Substitutions in a nanobody designed against polyguluronate lyase

Target, polyguluronate lyase: MTLTRKRGLTAALTATALLVGSMVVGGSGAAAAEPCDYPAQQLDLTDWKVTLPIGSSGKPSEIEQPALDTFATAPWFQVNAKCTGVQFRAAVNGVTTSGSGYPRSELREMTDGGEEKASWSATSGTHTMVFREAFNHLPEVKPHLVGAQIHDGDDDVTVFRLEGTSLYITKGDDTHHKLVTSDYKLNTVFEGKFVVSGGKIKVYYNGVLQTTISHTSSGNYFKAGAYTQANCSNSSPCSSSNYGQVSLYKLQVTHS

Starting nanobody, numbered sequentially along the chain: QVQLVEYGGGSVQAGGYLRLSCVASGSNFSDDLMGWYRQAPGKERELVASILGGLSPVYADSVKGRFTISRDNAKNTVYLQMNSLKPEDTAVYYCAAREWKEPDIYYWGQGTQVTVSS

A model of the two together, with the target as the first chain:
């Protein structure tokens, strides 16, 4: 019987040794036991990804599950100093997507444990996002910041937009569709809610219906975080000290 | 089972006052919406006032400066102090609550009648 097992064990051991060199064991632990280390300990981010204002021009960094569960990057995406929520910051000199001239640190709704992009119909079922947030800081010169949105396959549908002290709910390109308040003070926590059913979007501020928007498209999804509505072409200084910031304290999406 | 029970309705002359209370049981709403709605005969139910967790109260324009909502989270109770009452405040007043994680589900009390005579 010839040696059909010619030290092939050596090759198998070599392959096993190569796998040992993998950086598989990063952190260790029970992420749920460390409430202030990662945004995913403060918010349920299972069905989210984040787009950041860093990375390559036209190709901002995006962090998906499962990496998102143990991810933070100061100052753009981190647990706040009080350990009560998550800070989202985007500076006017931040990296942007190819489809926008404005930087973001912003969650995009996913589904299937973060494996698939969310895409739902405005005319089928009920789709709800409730959130509690505060606008913390506005960019200079053009003090405009978006904190939450509904987007479809083509464009933003409706957003919460702060312009100075005026908080608006937008409708498509009508950025002033509904004035919520002209006296918003930075760091004031509020609750926003979108309820989409039967081709209508009901938008609430602190439990009060503000507007109802007709919308019948498919391909919709929620977004929440900081989407700074200024950049280095329309704001100065062009530096990381010039930024929009949102804190997000509660976030829940339901589909029924 | 979640239940909301209103107290303090009744009849009063215009310019008078009433204080409503609503006690919730079966869930804790301390971090959630509690509020008051009213429905006059032949009209839709409308928001009067609401309070969300530790956030500032919200009022309908028709009651601002006259009505004050407050809550006692230890008693799971919301109050409505109604001052300077007018005949148009006549309605059935309903307590409402909504858990923030179930944003589409409102719990309602049975309502309490408020009648303001001129």
């Amino acid at each position: 019987m010839t040696l059909t097992r010619k030290r092939g064990l050596t090759a198998a051991l070599t392959a096993t040794a190569l796998l040992v060199g993998s950086m598989v064991v990063g952190g260790s632990g029970a992420a749920a036991a460390e409430p202030c280390d990662y945004p995913a300990q403060q918010l349920d981010l299972t069905d989210w990804k984040v787009t950041l204002p860093i990375g390559s021009s036209g190709k901002p960094s995006e962090i998906e599950q499962p990496a998102l569960d143990t991810f933070a990057t100061a100052p753009w995406f981190q647990v706040n100093a009080k350990c009560t929520g998550v800070q989202f910051r985007a500076a006017v000199n931040g990296v942007t997507t190819s489809g926008s001239g404005y930087p973001r640190s912003e969650l995009r709704e996913m589904t299937d444990g973060g494996e698939e992009k969310a895409s739902w119909s405005a005319t089928s079922g009920t789709h709800t996002m409730v959130f509690r947030e505060a606008f913390n800081h506005l960019p200079e010169v053009k003090p405009h910041l978006v904190g939450a949105q509904i987007h479809d396959g083509d464009d933003d549908v409706t957003v919460f937009r702060l312009e100075g002290t005026s908080l608006y709910i937008t409708k498509g390109d009508d950025t002033h569709h509904k004035l919520v308040t002209s006296d918003y003070k930075l760091n004031t926590v509020f609750e926003g809610k979108f309820v989409v059913s039967g081709g209508k979007i009901k938008v609430y501020y602190n439990g009060v219906l503000q507007t109802t928007i007709s919308h019948t498209s498919s391909g919709n999804y929620f977004k929440a975080g900081a989407y700074t509505q200024a950049n280095c072409s329309n704001s100065s200084p062009c530096s990381s000290s010039n930024y929009g910031q949102v804190s997000l304290y509660k976030l829940q999406v339901t589909h029924s | 089972q979640v239940q909301l029970v209103e107290y303090g309705g009744g009849s009063v002359q215009a310019g008078g006052y009433l204080r409503l209370s609503c006690v919730a049981s079966g869930s804790n709403f301390s971090d959630d919406l509690m509020g008051w709605y009213r429905q006059a005969p032949g009209k839709e139910r409308e928001l009067v006032a609401s309070i969300l967790g530790g956030l500032s109260p919200v009022y309908a324009d028709s009651v601002k400066g006259r009505f004050t909502i407050s809550r006692d989270n230890a008693k799971n109770t919301v109050y409505l102090q109604m001052n300077s009452l007018k005949p148009e405040d006549t309605a059935v007043y309903y307590c409402a609550a909504r858990e923030w994680k179930e944003p589409d589900i409102y719990y309602w009390g049975q309502g309490t009648q408020v009648t303001v005579s001129s």

All structures and binding effects here are model predictions, and experiments might show something different.

Step 1. D104Y, in the binder's CDR3, ranked lower than the starting design, which served as the reference. Asp104 had hydrogen-bonded to the target's Thr128 and packed against it. The tyrosine variant could not be placed reliably on the target, perhaps because a bulky ring did not fit where a short carboxylate had sat.

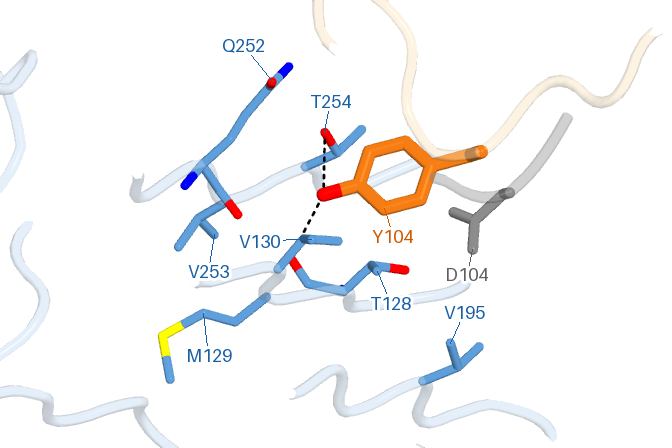
D104Y near Thr128, Val130 and Thr254, with the old side chain in gray, the new one in orange and target residues in blue. Each close-up shows one of several predicted models, with close polar atoms joined by dashes; the discussion ignores those that don't recur across predictions.

Step 2. D31S, in CDR1, was predicted to weaken binding. Asp31 had formed salt bridges with the target's Arg132 and Lys250, and its backbone had hydrogen-bonded to Arg132. Serine could in principle keep the backbone bond, yet no dependable binding mode emerged, suggesting that this basic patch favored a negative charge.

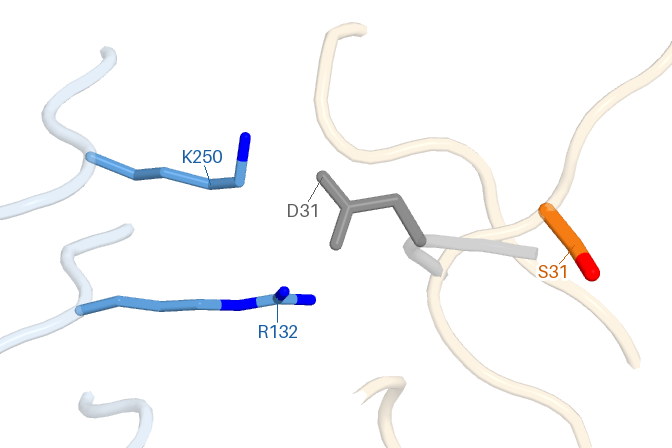
D31S laid onto the earlier design's pose, beside the target's Arg132 and Lys250.

Step 3. Predicted binding was weaker with R98D in CDR3. Arg98 had made a salt bridge to the target's Glu191 while lying close to the like charges of Arg132 and Lys193. Aspartate might have suited those basic residues, but it probably faced repulsion from Glu191, and the variant's placement was uncertain.

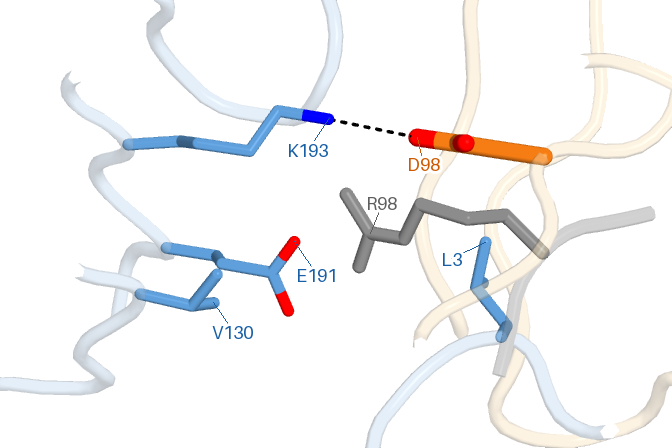
R98D with the target's Leu3, Val130, Glu191 and Lys193.

Step 4. V58D, in CDR2, gave a poorer predicted binder. Val58 had rested against the target's Val208, pairing nonpolar side chains. No trustworthy pose was found with aspartate, plausibly because a charge is costly to pull out of water against a hydrophobic surface.

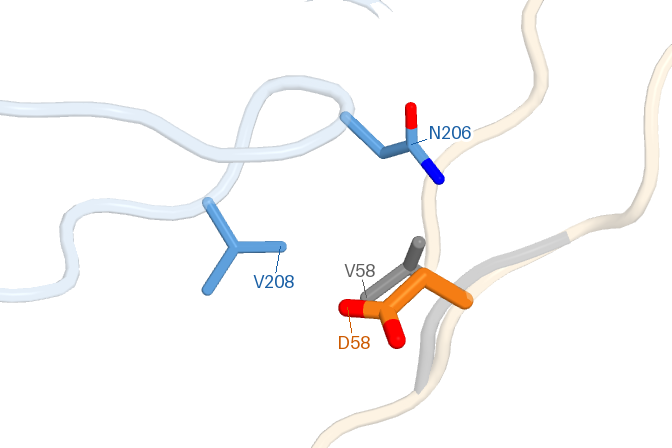
V58D superimposed on the earlier design's pose, near the target's Asn206 and Val208.

Step 5. W100R, in CDR3, was predicted to diminish binding sharply. Trp100 had lain against the target's Lys250 and Gln252, and the arginine variant had no well-defined position on the target. The substitution removed a broad aromatic face and brought a positive charge to an already basic area, either of which could have hurt.

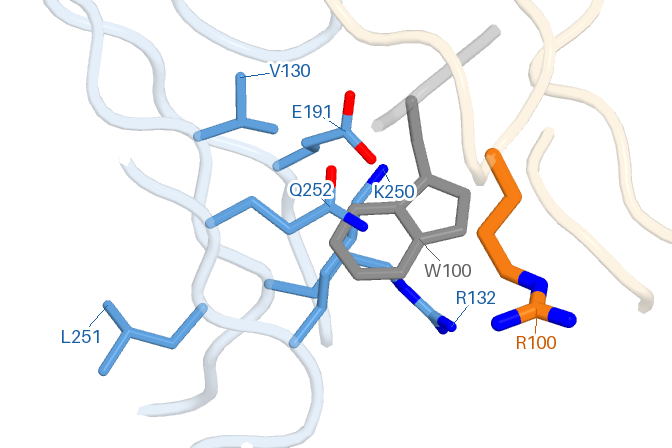
W100R among the target's Val130, Arg132, Lys250 and Gln252.

Step 6. Y106N, in CDR3, left predicted binding about the same. Tyr106 had only grazed the target's Lys193, and asparagine made no lasting contact. Elsewhere, the binder's Lys101 gained packing on target Gln252, and Arg98 moved away from target Arg132. The binder's Pro103 and Asp104 lost their packing on target Val130 and hydrogen bond to target Thr128, respectively. These shifts may have balanced out, and the substitution was not kept.

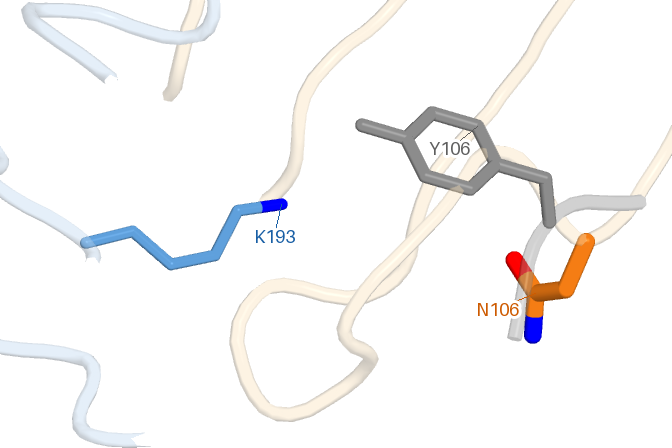
Y106N beside the target's Lys193.

Step 7. D32Y, in CDR1, ranked lower than the reference. Asp32 had no consistent contact with the target, yet with tyrosine the complex could not be modelled with confidence. The contacts did not explain this result.

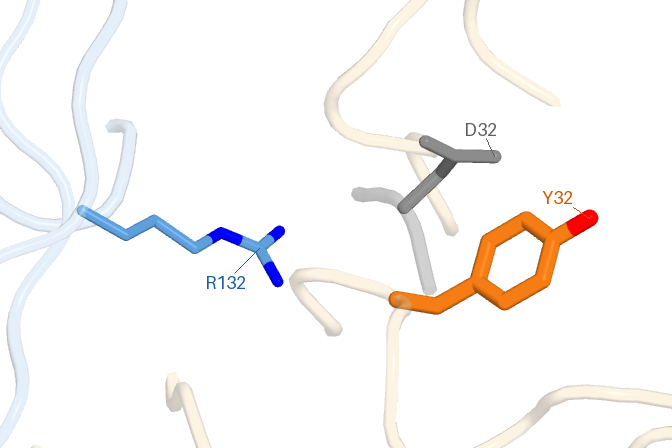
D32Y near the target's Arg132.

Step 8. R98V, in CDR3, was predicted to weaken binding and yielded no reliable pose. Valine removed the positive charge near the target's Arg132 and Lys193, but also gave up the salt bridge to Glu191. Since both an acidic and a neutral replacement had fared worse, arginine's reach and pairing with Glu191 seemed to outweigh the nearby repulsion.

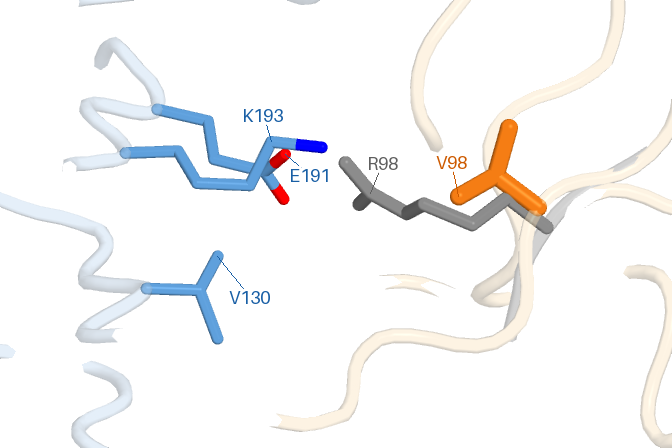
R98V overlaid on the earlier design's pose, with the target's Val130, Glu191 and Lys193.

Step 9. L55D, in CDR2, was predicted to boost binding and became the reference. Leu55 had packed on the target's Val189 and Phe190, whereas aspartate made no steady contact. The binder's Leu33 now packed on target Asn206, its Ser50 hydrogen-bonded to that residue's backbone, and its Leu52 reached target Arg132. Binder Asp31 lost its salt bridge to Arg132, while binder Pro103 stopped packing on target Thr128 and Asp104 lost its hydrogen bond there. The gain probably came from the binder settling differently, with aspartate left in solvent.

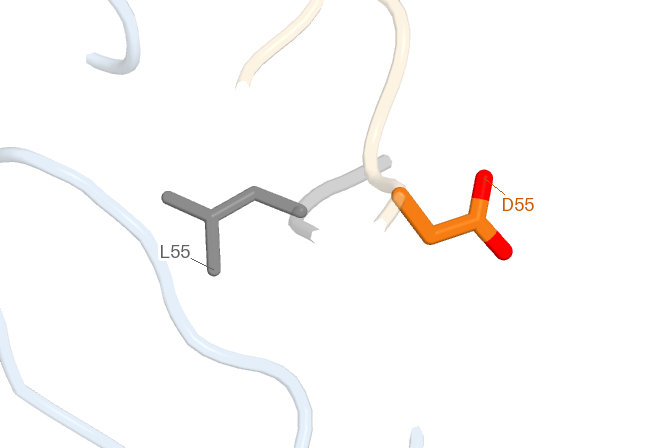
L55D with the old binder laid onto the new pose, and no target residue close enough to draw.

Step 10. With S56Y in CDR2, predicted binding was far weaker. The backbone of Ser56 had hydrogen-bonded to the target's Asn206, whereas tyrosine packed on the target's Thr188 instead. Side chains can govern what the backbone reaches, and accommodating the ring may have drawn the loop away from Asn206.

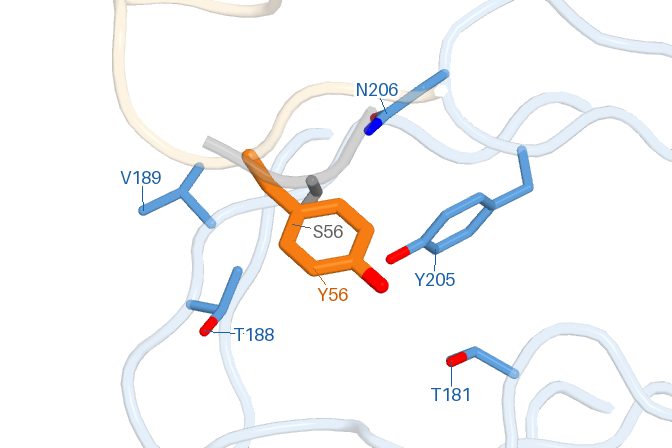
S56Y near the target's Thr188, Val189, Tyr205 and Asn206.

Step 11. S50D, in CDR2, ranked far lower. Ser50 had hydrogen-bonded to the backbone of the target's Asn206, and the aspartate variant found no convincing binding mode. A serine hydroxyl can donate a hydrogen bond to a backbone carbonyl, which a carboxylate cannot, so the site probably needed a small neutral donor.

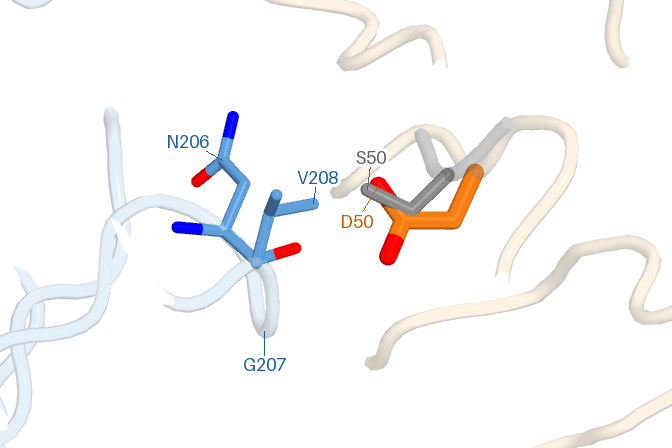
S50D laid onto the earlier design's pose, by the target's Asn206, Gly207 and Val208.

Step 12. L52W, in CDR2, made a much poorer predicted binder. Leu52 had fitted against the target's Arg132, Phe190 and Glu191. With tryptophan the pose was unresolved, suggesting that the space suited a medium aliphatic side chain and could not take a large rigid ring.

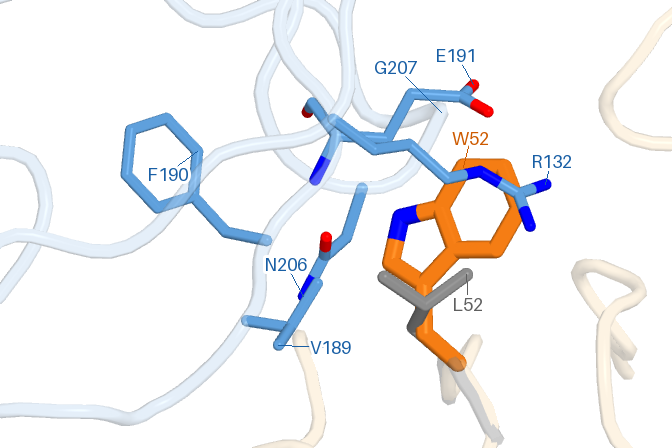
L52W superimposed on the earlier design's pose, among the target's Arg132, Val189, Phe190 and Glu191.

Step 13. P57I, in CDR2, was predicted to strengthen binding greatly and was carried forward in the new reference. Pro57 had made no regular contact, and isoleucine only brushed the target's Asn206. However, the neighboring Ser56 gained a side-chain hydrogen bond to Asn206. In CDR3, Lys101 gained a backbone hydrogen bond to target Gln252 and Pro103 packed on target Lys193, while Trp100 lost contact with target Phe131. Removing proline's constraint on the backbone may have let CDR2 fit more closely.

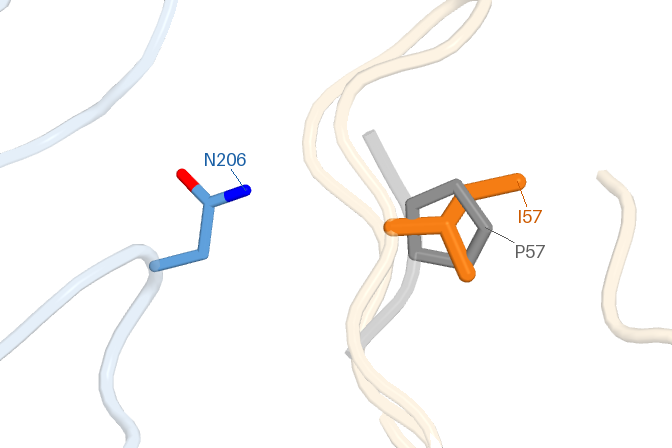
P57I beside the target's Asn206.

Step 14. L33Y, in CDR1, was predicted to diminish binding substantially. Tyrosine packed on the target's Asn206 just as leucine had, and the binder gained an Asp32 salt bridge to target Arg132 and Trp100 packing on target Phe131. But its Asp31 lost the salt bridge to target Lys250, and its Leu52 came away from target Arg132 and Val189. The larger ring probably displaced contacts worth more than those it brought.

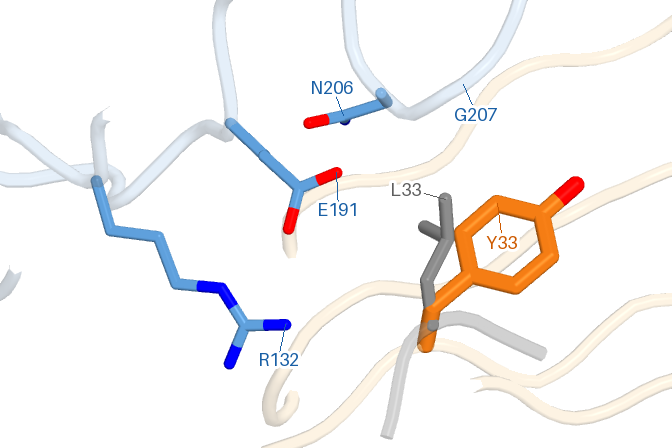
L33Y with the target's Arg132, Glu191, Asn206 and Gly207.

Step 15. I105T, in CDR3, ranked higher and became the reference. Neither isoleucine nor threonine touched the target consistently. The binder's Trp100 regained packing on target Phe131, while its Lys101 lost the backbone bond to target Gln252 and its Pro103 stopped packing on target Lys193. A subtle change in loop shape was possible, but the contacts offered no clear explanation.

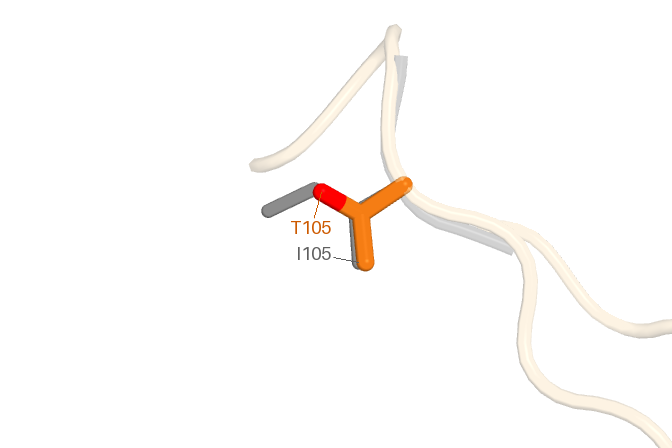
I105T, with no target residue near enough to be drawn.

The best design combined L55D, P57I and I105T. It was a far better predicted binder than the starting nanobody, and its interface was modelled with confidence.

Final nanobody: QVQLVEYGGGSVQAGGYLRLSCVASGSNFSDDLMGWYRQAPGKERELVASILGGDSIVYADSVKGRFTISRDNAKNTVYLQMNSLKPEDTAVYYCAAREWKEPDTYYWGQGTQVTVSS

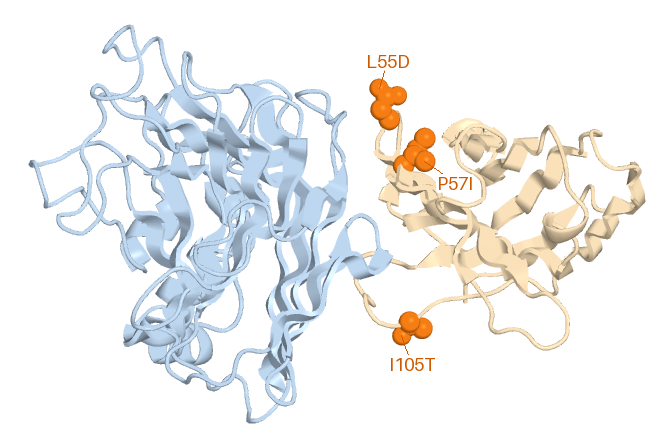
The whole final complex, with the target in pale blue, the binder in pale orange and the side chains that differ from the start as orange spheres.

Against this target, the predictions favored matching a strand surface of mixed charge. An acidic residue at binder position 31 paired with target Lys250, and arginine at 98 with target Glu191. Aspartate at 104 ended up in a salt bridge with target Lys193, to which the binder's Pro103 also made a backbone hydrogen bond. A broad aromatic at 100 covered the target from Val130 to Arg132 and from Lys250 to Gln252.

Around the target's Asn206 and Val189, the predictions favored small hydroxyl side chains at binder positions 50 and 56, with leucines at 33 and 52. Target Val208 took nonpolar partners, the binder's Val58 and framework Leu47, although the latter was never varied. The binder's Tyr106 finished hydrogen-bonded to the backbone of target Gly207, but had been replaceable in the starting design.

The predictions disfavored bulky aromatics at binder positions 32, 33, 52, 56 and 104, aspartate at 50 or 58, arginine at 100, and loss of the original charge at 31 or 98. They favored aspartate at 55, isoleucine at 57 and threonine at 105. These residues made little or no contact themselves, so their likely role was to help position the side chains that did.